The target is a sulfurtransferase from Pseudomonadota.

Target sequence: MSEKKLMDFVAEARKNVKEIAPADLAEKMENGEDWLVVDVREPYEFEKMHAPNSILVPRGLLEGAADPNTPHRIDALVNAREKPVAVMCATGGRAAMSVQRLQDMGFTNVVNIAGGIKSWEGEDLPVESGAYTGPLP

Starting minibinder sequence: SRDEELERAVLELVRANRGERPLTEAEREELAERFGEGYTLVQFRRKVRELAKRFRAEELARRAQ

Co-folded model of the target and the binder:
Amino acid sequence: MSEKKLMDFVAEARKNVKEIAPADLAEKMENGEDWLVVDVREPYEFEKMHAPNSILVPRGLLEGAADPNTPHRIDALVNAREKPVAVMCATGGRAAMSVQRLQDMGFTNVVNIAGGIKSWEGEDLPVESGAYTGPLP
Amino acid sequence: SRDEELERAVLELVRANRGERPLTEAEREELAERFGEGYTLVQFRRKVRELAKRFRAEELARRAQ
């Protein structure tokens, strides 16, 4: 058996998660749907470019942020278990694995943003820059 | 025509930012005020995104020559 590589983990996660195209997500939000957008990248990546109104929860801190019974919880995320939640990363891989983890933690309507922030920008959707100023885990 | 006027307005915005970024929310809102009558919000924003995406690709290609 050869060891798994990054893309093996990404491929496995993508088989088990729903995806949404960036333009479709934007149109749903424009139509008034109350989505939570969770960016699982690192702070320096978020600072360079991010979707408006997204929260930053780096992938390595996700489980603590999503668990209501930890001091690291992020209320916006904990309270979103039954909301539509879309997960953002650079190109979709980290987000797919994060979606799978959130599903295991009881999130019933969580999807991967196909192609991540790169595809978001490529669809000419609005972006912002600057350090995240909201709660961190 | 009104469509031609919209296309010129989007192209001007893309050229002003040299194709280096998506249009801002303020720019999209101004386009909607000037040209959005007769569209739903979603239809109009889709039209603008498709124009801006095309013009941005063209501007970046032109600059690379």

Every structure and binding outcome described here is computed, and none has been measured.

## Round 1: Arg28Gln

What happens when Arg28Gln removes a positive charge from the binder's second helix?

The variant comes out ahead in the prediction and becomes the running best. Arg28 forms a salt bridge with target Asp124, hydrogen-bonds to its backbone and rests against target Pro126. Glutamine keeps only the proline contact. Elsewhere, binder Glu25 and Ala52 lose packing, but binder Leu23 gains a backbone hydrogen bond with target Val127 and binder Leu41 meets target Glu30. This adjusted fit may outweigh the losses.

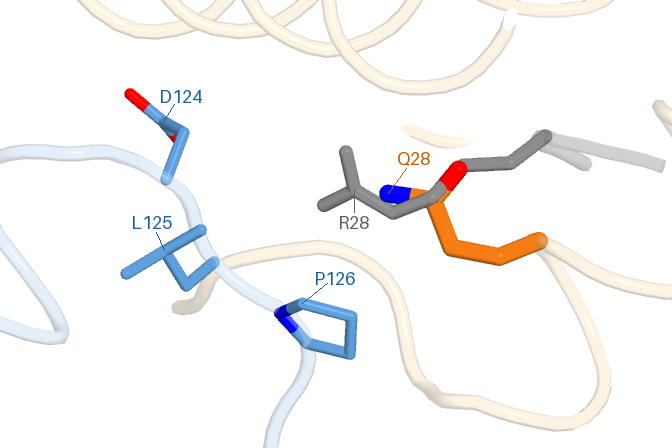
Arg28Gln, with the old side chain in gray, the new one in orange, and target Asp124, Leu125 and Pro126 in blue. In every panel, a dashed line is a polar contact in that particular model; the text follows the consensus of the predictions, so the two can differ.

## Round 2: Lys53Glu

How does a charge reversal in the binder's third helix, Lys53Glu, fare?

Predicted affinity is far lower. Lys53 pairs with target Glu123 and lies against target Asp124, whereas the glutamate variant has no reliable placement on the target. An acid facing these acidic residues probably turns attraction into repulsion, and lysine stays.

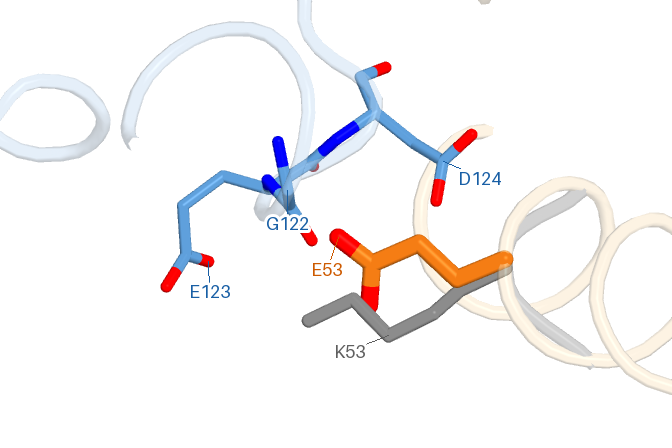
Lys53Glu, overlaid on the earlier design's pose, with target Gly122, Glu123 and Asp124.

## Round 3: Leu23Gly

What does Leu23Gly do in the loop before the binder's second helix?

It is expected to reduce affinity sharply and is dropped. Leu23 bonds to target Val127 backbone to backbone, and with glycine the binding arrangement becomes uncertain. Glycine has the same backbone bonding groups, so the likely cost is a more flexible loop that no longer holds them in position.

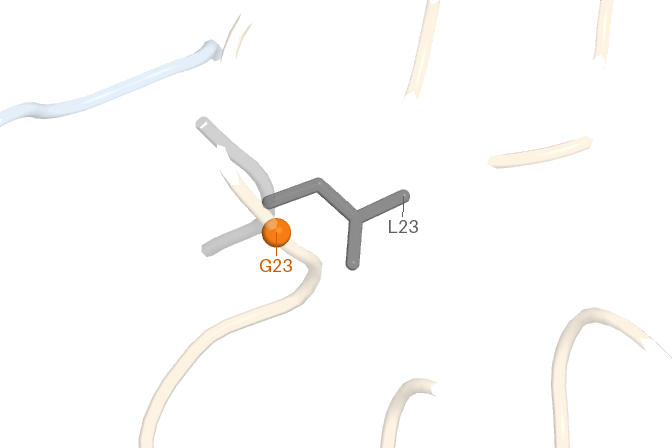
Leu23Gly, with no target residue near enough to be drawn.

## Round 4: Arg45His

Arg45His puts a ring on the binder's third helix. What follows?

The design falls far behind in the prediction, so arginine remains. Arg45 packs against target Glu30 and forms a salt bridge with it. Histidine, shorter and mostly neutral, keeps the packing but offers a hydrogen bond instead. Binder Leu23, Gln28 and Leu41 also lose contacts, and binder Glu25 approaches the like charge of target Glu128, suggesting a disturbance across the interface.

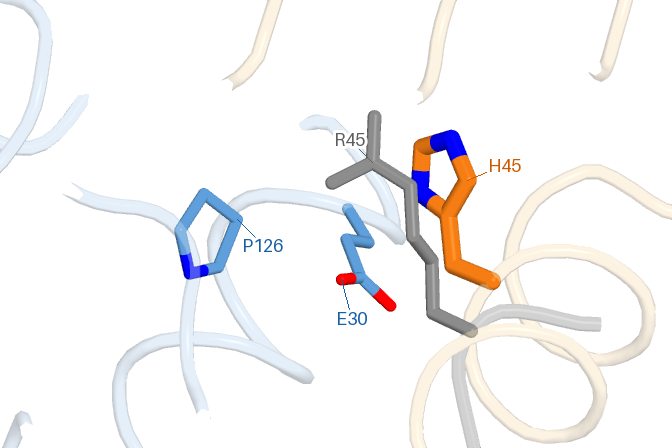
Arg45His beside target Glu30 and Pro126.

## Round 5: Ala52Ser

What is the effect of adding a hydroxyl to the binder's third helix through Ala52Ser?

Predicted affinity is higher, and the edit joins Arg28Gln in the running best. Alanine only grazes target Asp124, while serine hydrogen-bonds to it. A small donor suits a nearby carboxylate, and this apparently more than offsets binder Arg56 losing its hydrogen bond to the backbone of target Glu121.

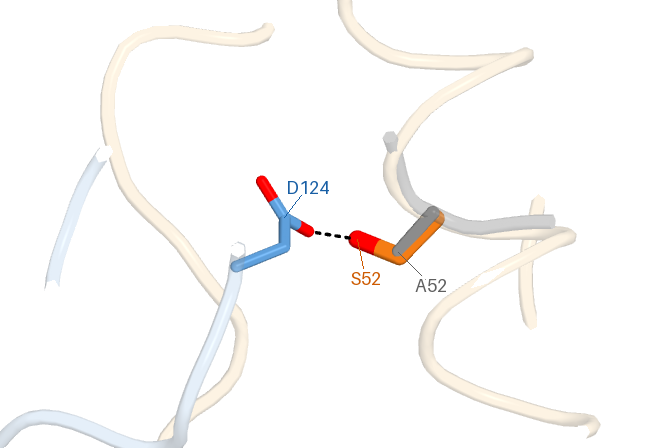
Ala52Ser next to target Asp124.

## Round 6: Arg45Tyr

How does the binder's third helix respond to Arg45Tyr?

This variant comes out far behind in the prediction and is set aside. In the running best, Arg45 lies along target Glu30, but with tyrosine no dependable complex emerges. A rigid, neutral ring is probably a poor substitute for a flexible, positive chain beside that acid.

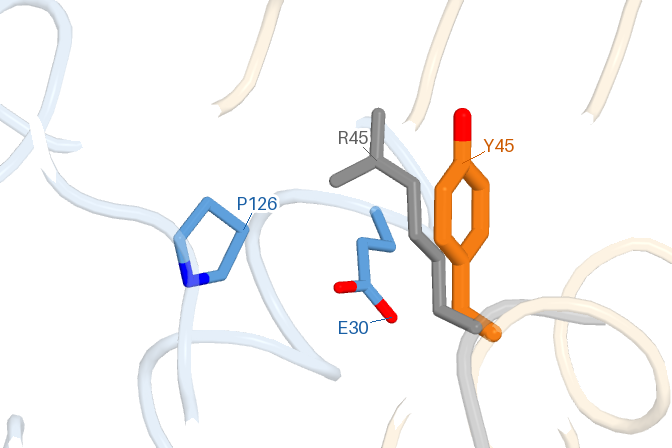
Arg45Tyr, superimposed on the earlier design's pose, with target Glu30 and Pro126.

## Round 7: Val42Leu

Val42Leu lengthens a hydrophobic side chain early in the binder's third helix. What is the result?

A large reduction in affinity is expected, and valine is kept. Both side chains sit against target Glu27 and Glu30, and the only contact lost is the packing of binder Arg49 against target Glu123. The contacts do not explain so large a drop.

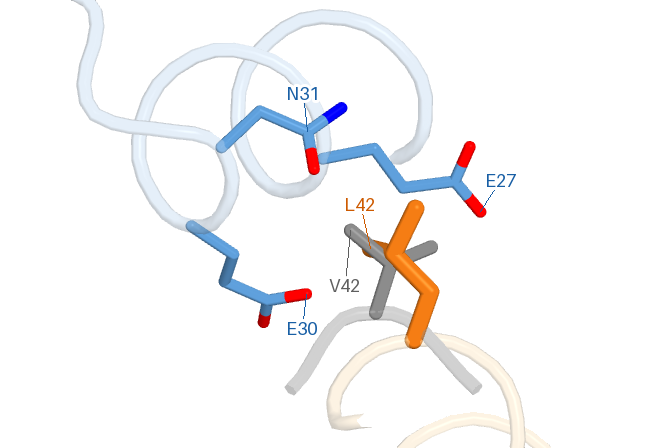
Val42Leu with target Glu27, Glu30 and Asn31.

## Round 8: Arg56Gln

What comes of Arg56Gln, farther along the binder's third helix?

Predicted affinity is much lower, leaving the running best unchanged. Arg56 makes salt bridges to target Glu121 and Asp124, while the glutamine variant cannot be placed with confidence. Glutamine can donate hydrogen bonds, so the missing charge and shorter reach are the likely problems.

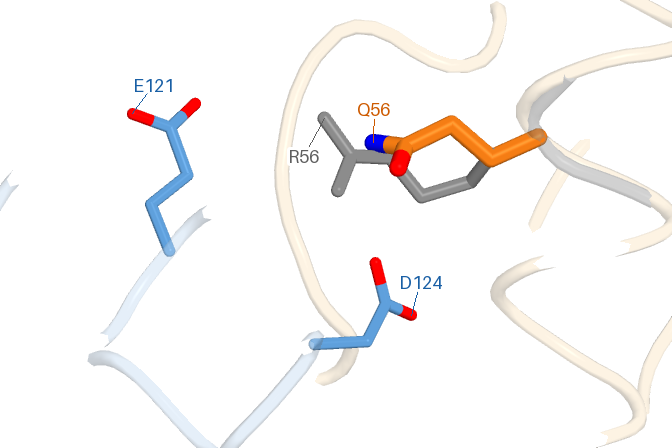
Arg56Gln, laid over the earlier design's pose, with target Glu121 and Asp124.

## Round 9: Arg46Lys

Arg46Lys exchanges one positive residue for another on the binder's third helix. How does it compare?

It comes out behind in the prediction and is not retained. Arg46 forms a salt bridge with target Glu27, but lysine finds no lasting contact with the target. Binder Arg49 also loses its bridge to the same glutamate. Charge alone seems insufficient here, and arginine's longer reach and broad guanidinium group may matter too.

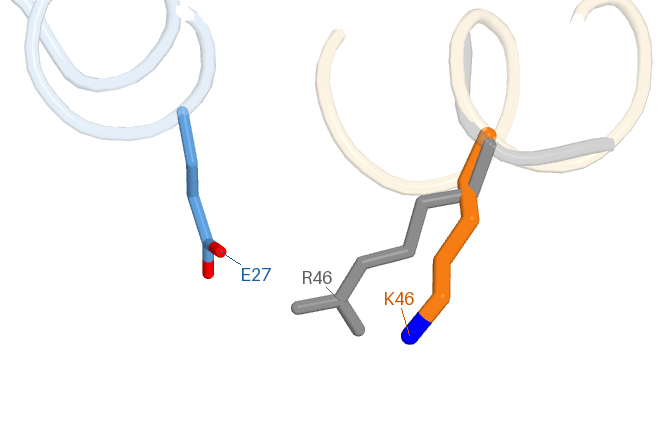
Arg46Lys near target Glu27.

## Round 10: Arg45His

With Ser52 now in the binder, what does Arg45His do on the same helix?

Predicted affinity is again far lower, and the edit is discarded. Histidine preserves arginine's packing against target Glu30 and adds a hydrogen bond to it. However, binder Leu41 loses that glutamate and binder Arg49 stops packing against target Glu123. The local bond may come at the expense of the surrounding fit.

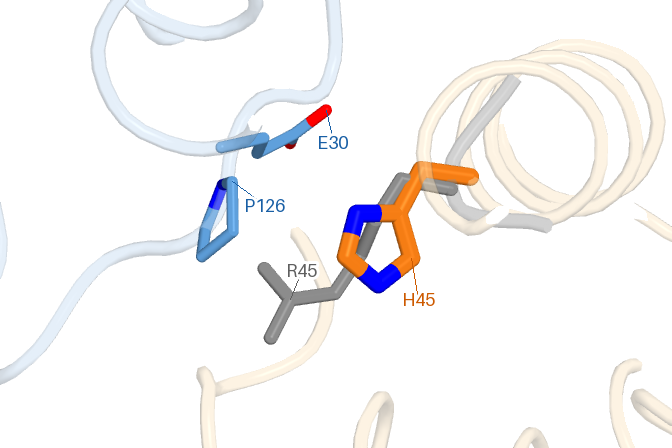
Arg45His shown with target Glu30 and Pro126.

## Round 11: Arg49Tyr

What happens with Arg49Tyr in the middle of the binder's third helix?

The edit is expected to reduce affinity greatly, so Arg49 stays. This arginine forms a salt bridge with target Glu27, hydrogen-bonds to the backbone of target Glu123, and nestles against target Glu123, Asp124 and Leu125. The tyrosine variant has no well-defined binding position, plausibly because a neutral ring cannot link the target's separate acidic stretches as arginine does.

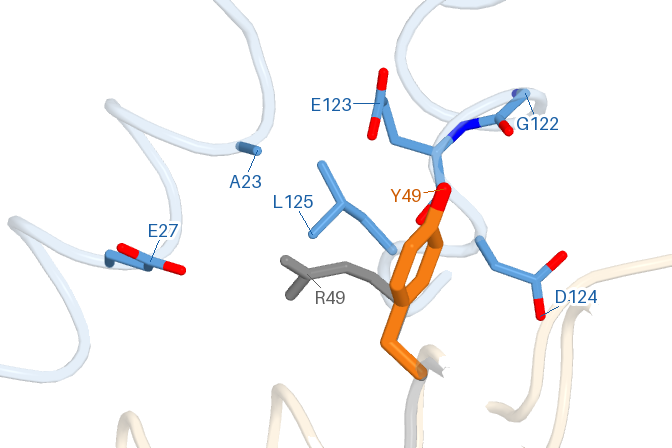
Arg49Tyr, overlaid on the earlier design's pose, with target Ala23, Glu27, Gly122, Glu123, Asp124 and Leu125.

## Round 12: Pro22Asn

Pro22Asn brings a polar side chain into the loop after the binder's first helix. Where does that leave the design?

It lands far behind the running best in the prediction. Asparagine keeps proline's packing against target Glu121, Asp124 and Val127, and adds hydrogen bonds to the backbones of target Glu121 and Leu125. Meanwhile, binder Arg56 loses its salt bridge with target Glu121, and binder Arg49 its packing against target Glu123. Those losses, perhaps with a looser loop, may outweigh the new bonds. Proline is retained.

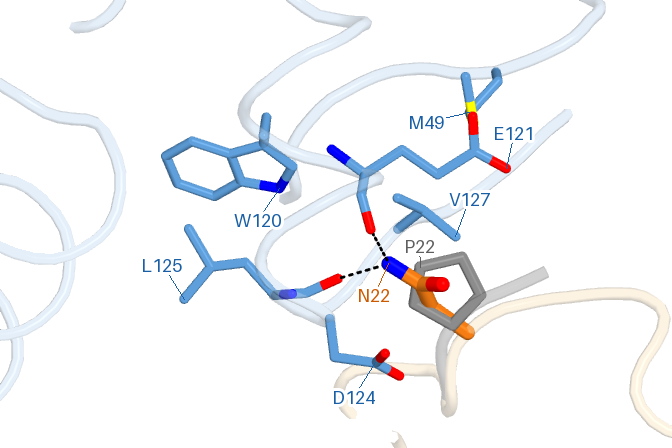
Pro22Asn among target Met49, Trp120, Glu121, Asp124, Leu125 and Val127.

## Round 13: Gln28Tyr

What does an aromatic side chain, introduced by Gln28Tyr, do on the binder's second helix?

It is expected to enhance affinity, and this variant becomes the running best. Glutamine simply rests against target Pro126. Tyrosine keeps that contact and hydrogen-bonds to the backbone of target Asp124, as the original arginine does. Binder Ser52 gains packing against that aspartate, although binder Arg49 loses its packing against target Glu123. Aromatic rings often sit well on proline, so tyrosine may combine a suitable surface with enough reach to bond.

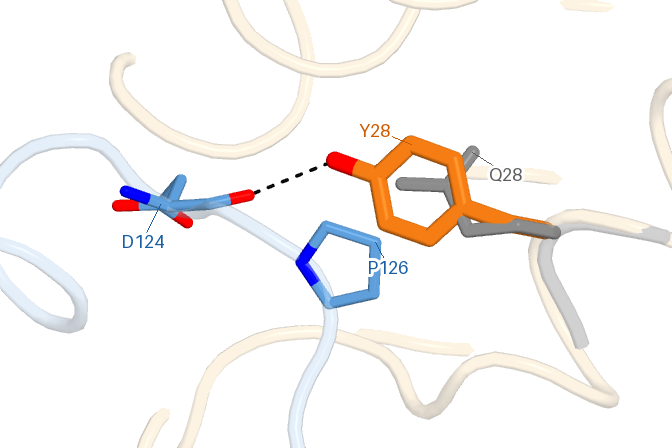
Gln28Tyr beside target Asp124 and Pro126.

## Round 14: Arg56Val

How does Arg56Val, which puts a short, branched residue on the binder's third helix, turn out?

Predicted affinity is far lower, and arginine is kept. Where Arg56 bridges to target Glu121 and Asp124, valine leaves the binder without a convincing docked position. Together with the glutamine result, this suggests that the site needs a long, positive side chain.

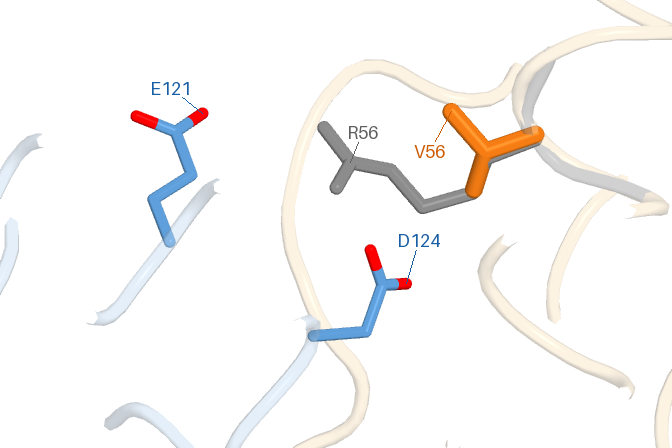
Arg56Val, superimposed on the earlier design's pose, with target Glu121 and Asp124.

## Round 15: Glu20Asp

What follows when Glu20Asp shortens an acidic side chain in the binder's first loop?

The designs come out about level in the prediction, so the running best keeps Glu20. Either residue merely brushes target Glu121, which probably leaves little to gain or lose from the change in length.

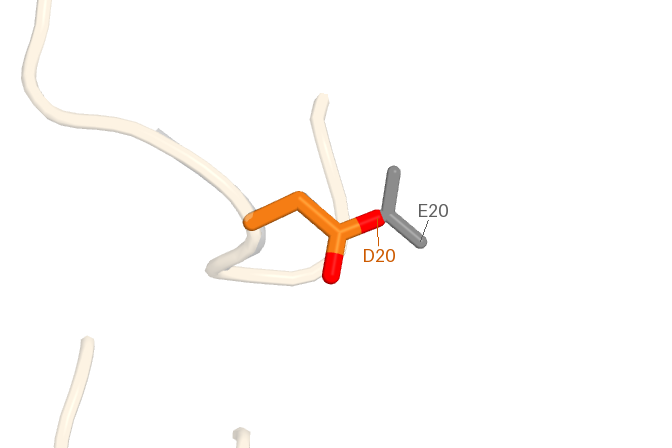
Glu20Asp, with no target residue close enough to appear.

## Round 16: Val42Phe

What is the outcome of Val42Phe, near the start of the binder's third helix?

The variant trails far behind in the prediction and is dropped. Phenylalanine keeps valine's contacts with target Glu27 and Glu30 and extends to target Asn31. Binder Glu25 gains a backbone hydrogen bond with target Val127 and packing against target Glu128. Yet binder Arg46 and Arg49 both lose their salt bridges to target Glu27, and binder Ser52 loses packing against target Asp124. The bulky ring may shift the helix away from its charge partners.

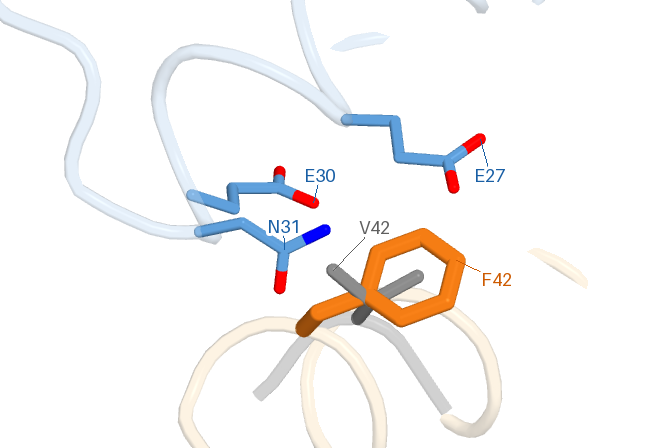
Val42Phe alongside target Glu27, Glu30 and Asn31.

## Round 17: Arg45Ile

How does Arg45Ile, a hydrophobic replacement on the binder's third helix, fare?

It is expected to reduce affinity steeply and is not adopted. Arg45 packs against target Glu30, while the isoleucine variant yields no trustworthy arrangement with the target. Although arginine makes no salt bridge here in the running best, its length and its charge near an acidic surface may still count.

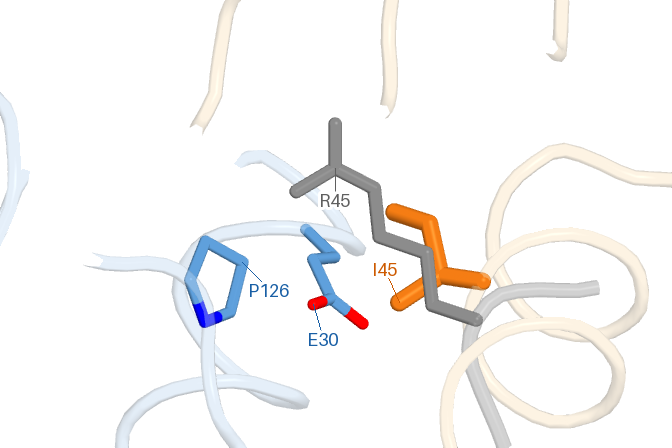
Arg45Ile, laid over the earlier design's pose, with target Glu30 and Pro126.

## The overall best and what the target wants

The overall best carries Arg28Tyr, reached through glutamine, and Ala52Ser. It comes out far ahead of the start in the prediction, with a confidently modelled interface.

Final sequence: SRDEELERAVLELVRANRGERPLTEAEYEELAERFGEGYTLVQFRRKVRELSKRFRAEELARRAQ

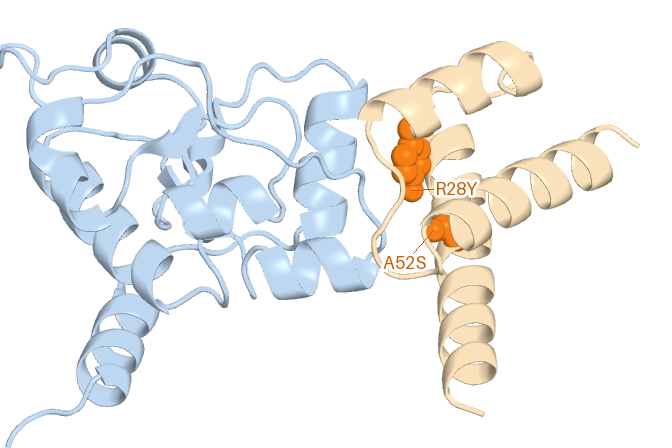
The whole final complex, with the target in pale blue, the binder in pale orange, and the changed side chains, Tyr28 and Ser52, as orange spheres.

The predictions favor a binder helix that presents long, positive side chains to this acidic surface. Binder Arg46 and Arg49 pair with target Glu27, binder Lys53 with target Glu123, and binder Arg56 with target Glu121 and Asp124. Beside target Glu30, binder position 45 favors arginine over histidine, tyrosine and isoleucine. Among these long residues, compact ones do well: valine at binder position 42, and serine at 52 as a hydrogen-bond donor to target Asp124.

Along the target's loop from Asp124 to Val127, the predictions favor packing combined with bonds to the backbone. Binder Tyr28 supplies both, while binder Pro22 packs and Leu23 bonds through its own backbone.

The changes to avoid, by these predictions, are removing or reversing the helix's target-facing positive charges, substituting lysine for binder Arg46, enlarging binder Val42, and putting more flexible residues at binder positions 22 and 23. An added contact is no guarantee of higher predicted affinity, especially when existing salt bridges are lost alongside it.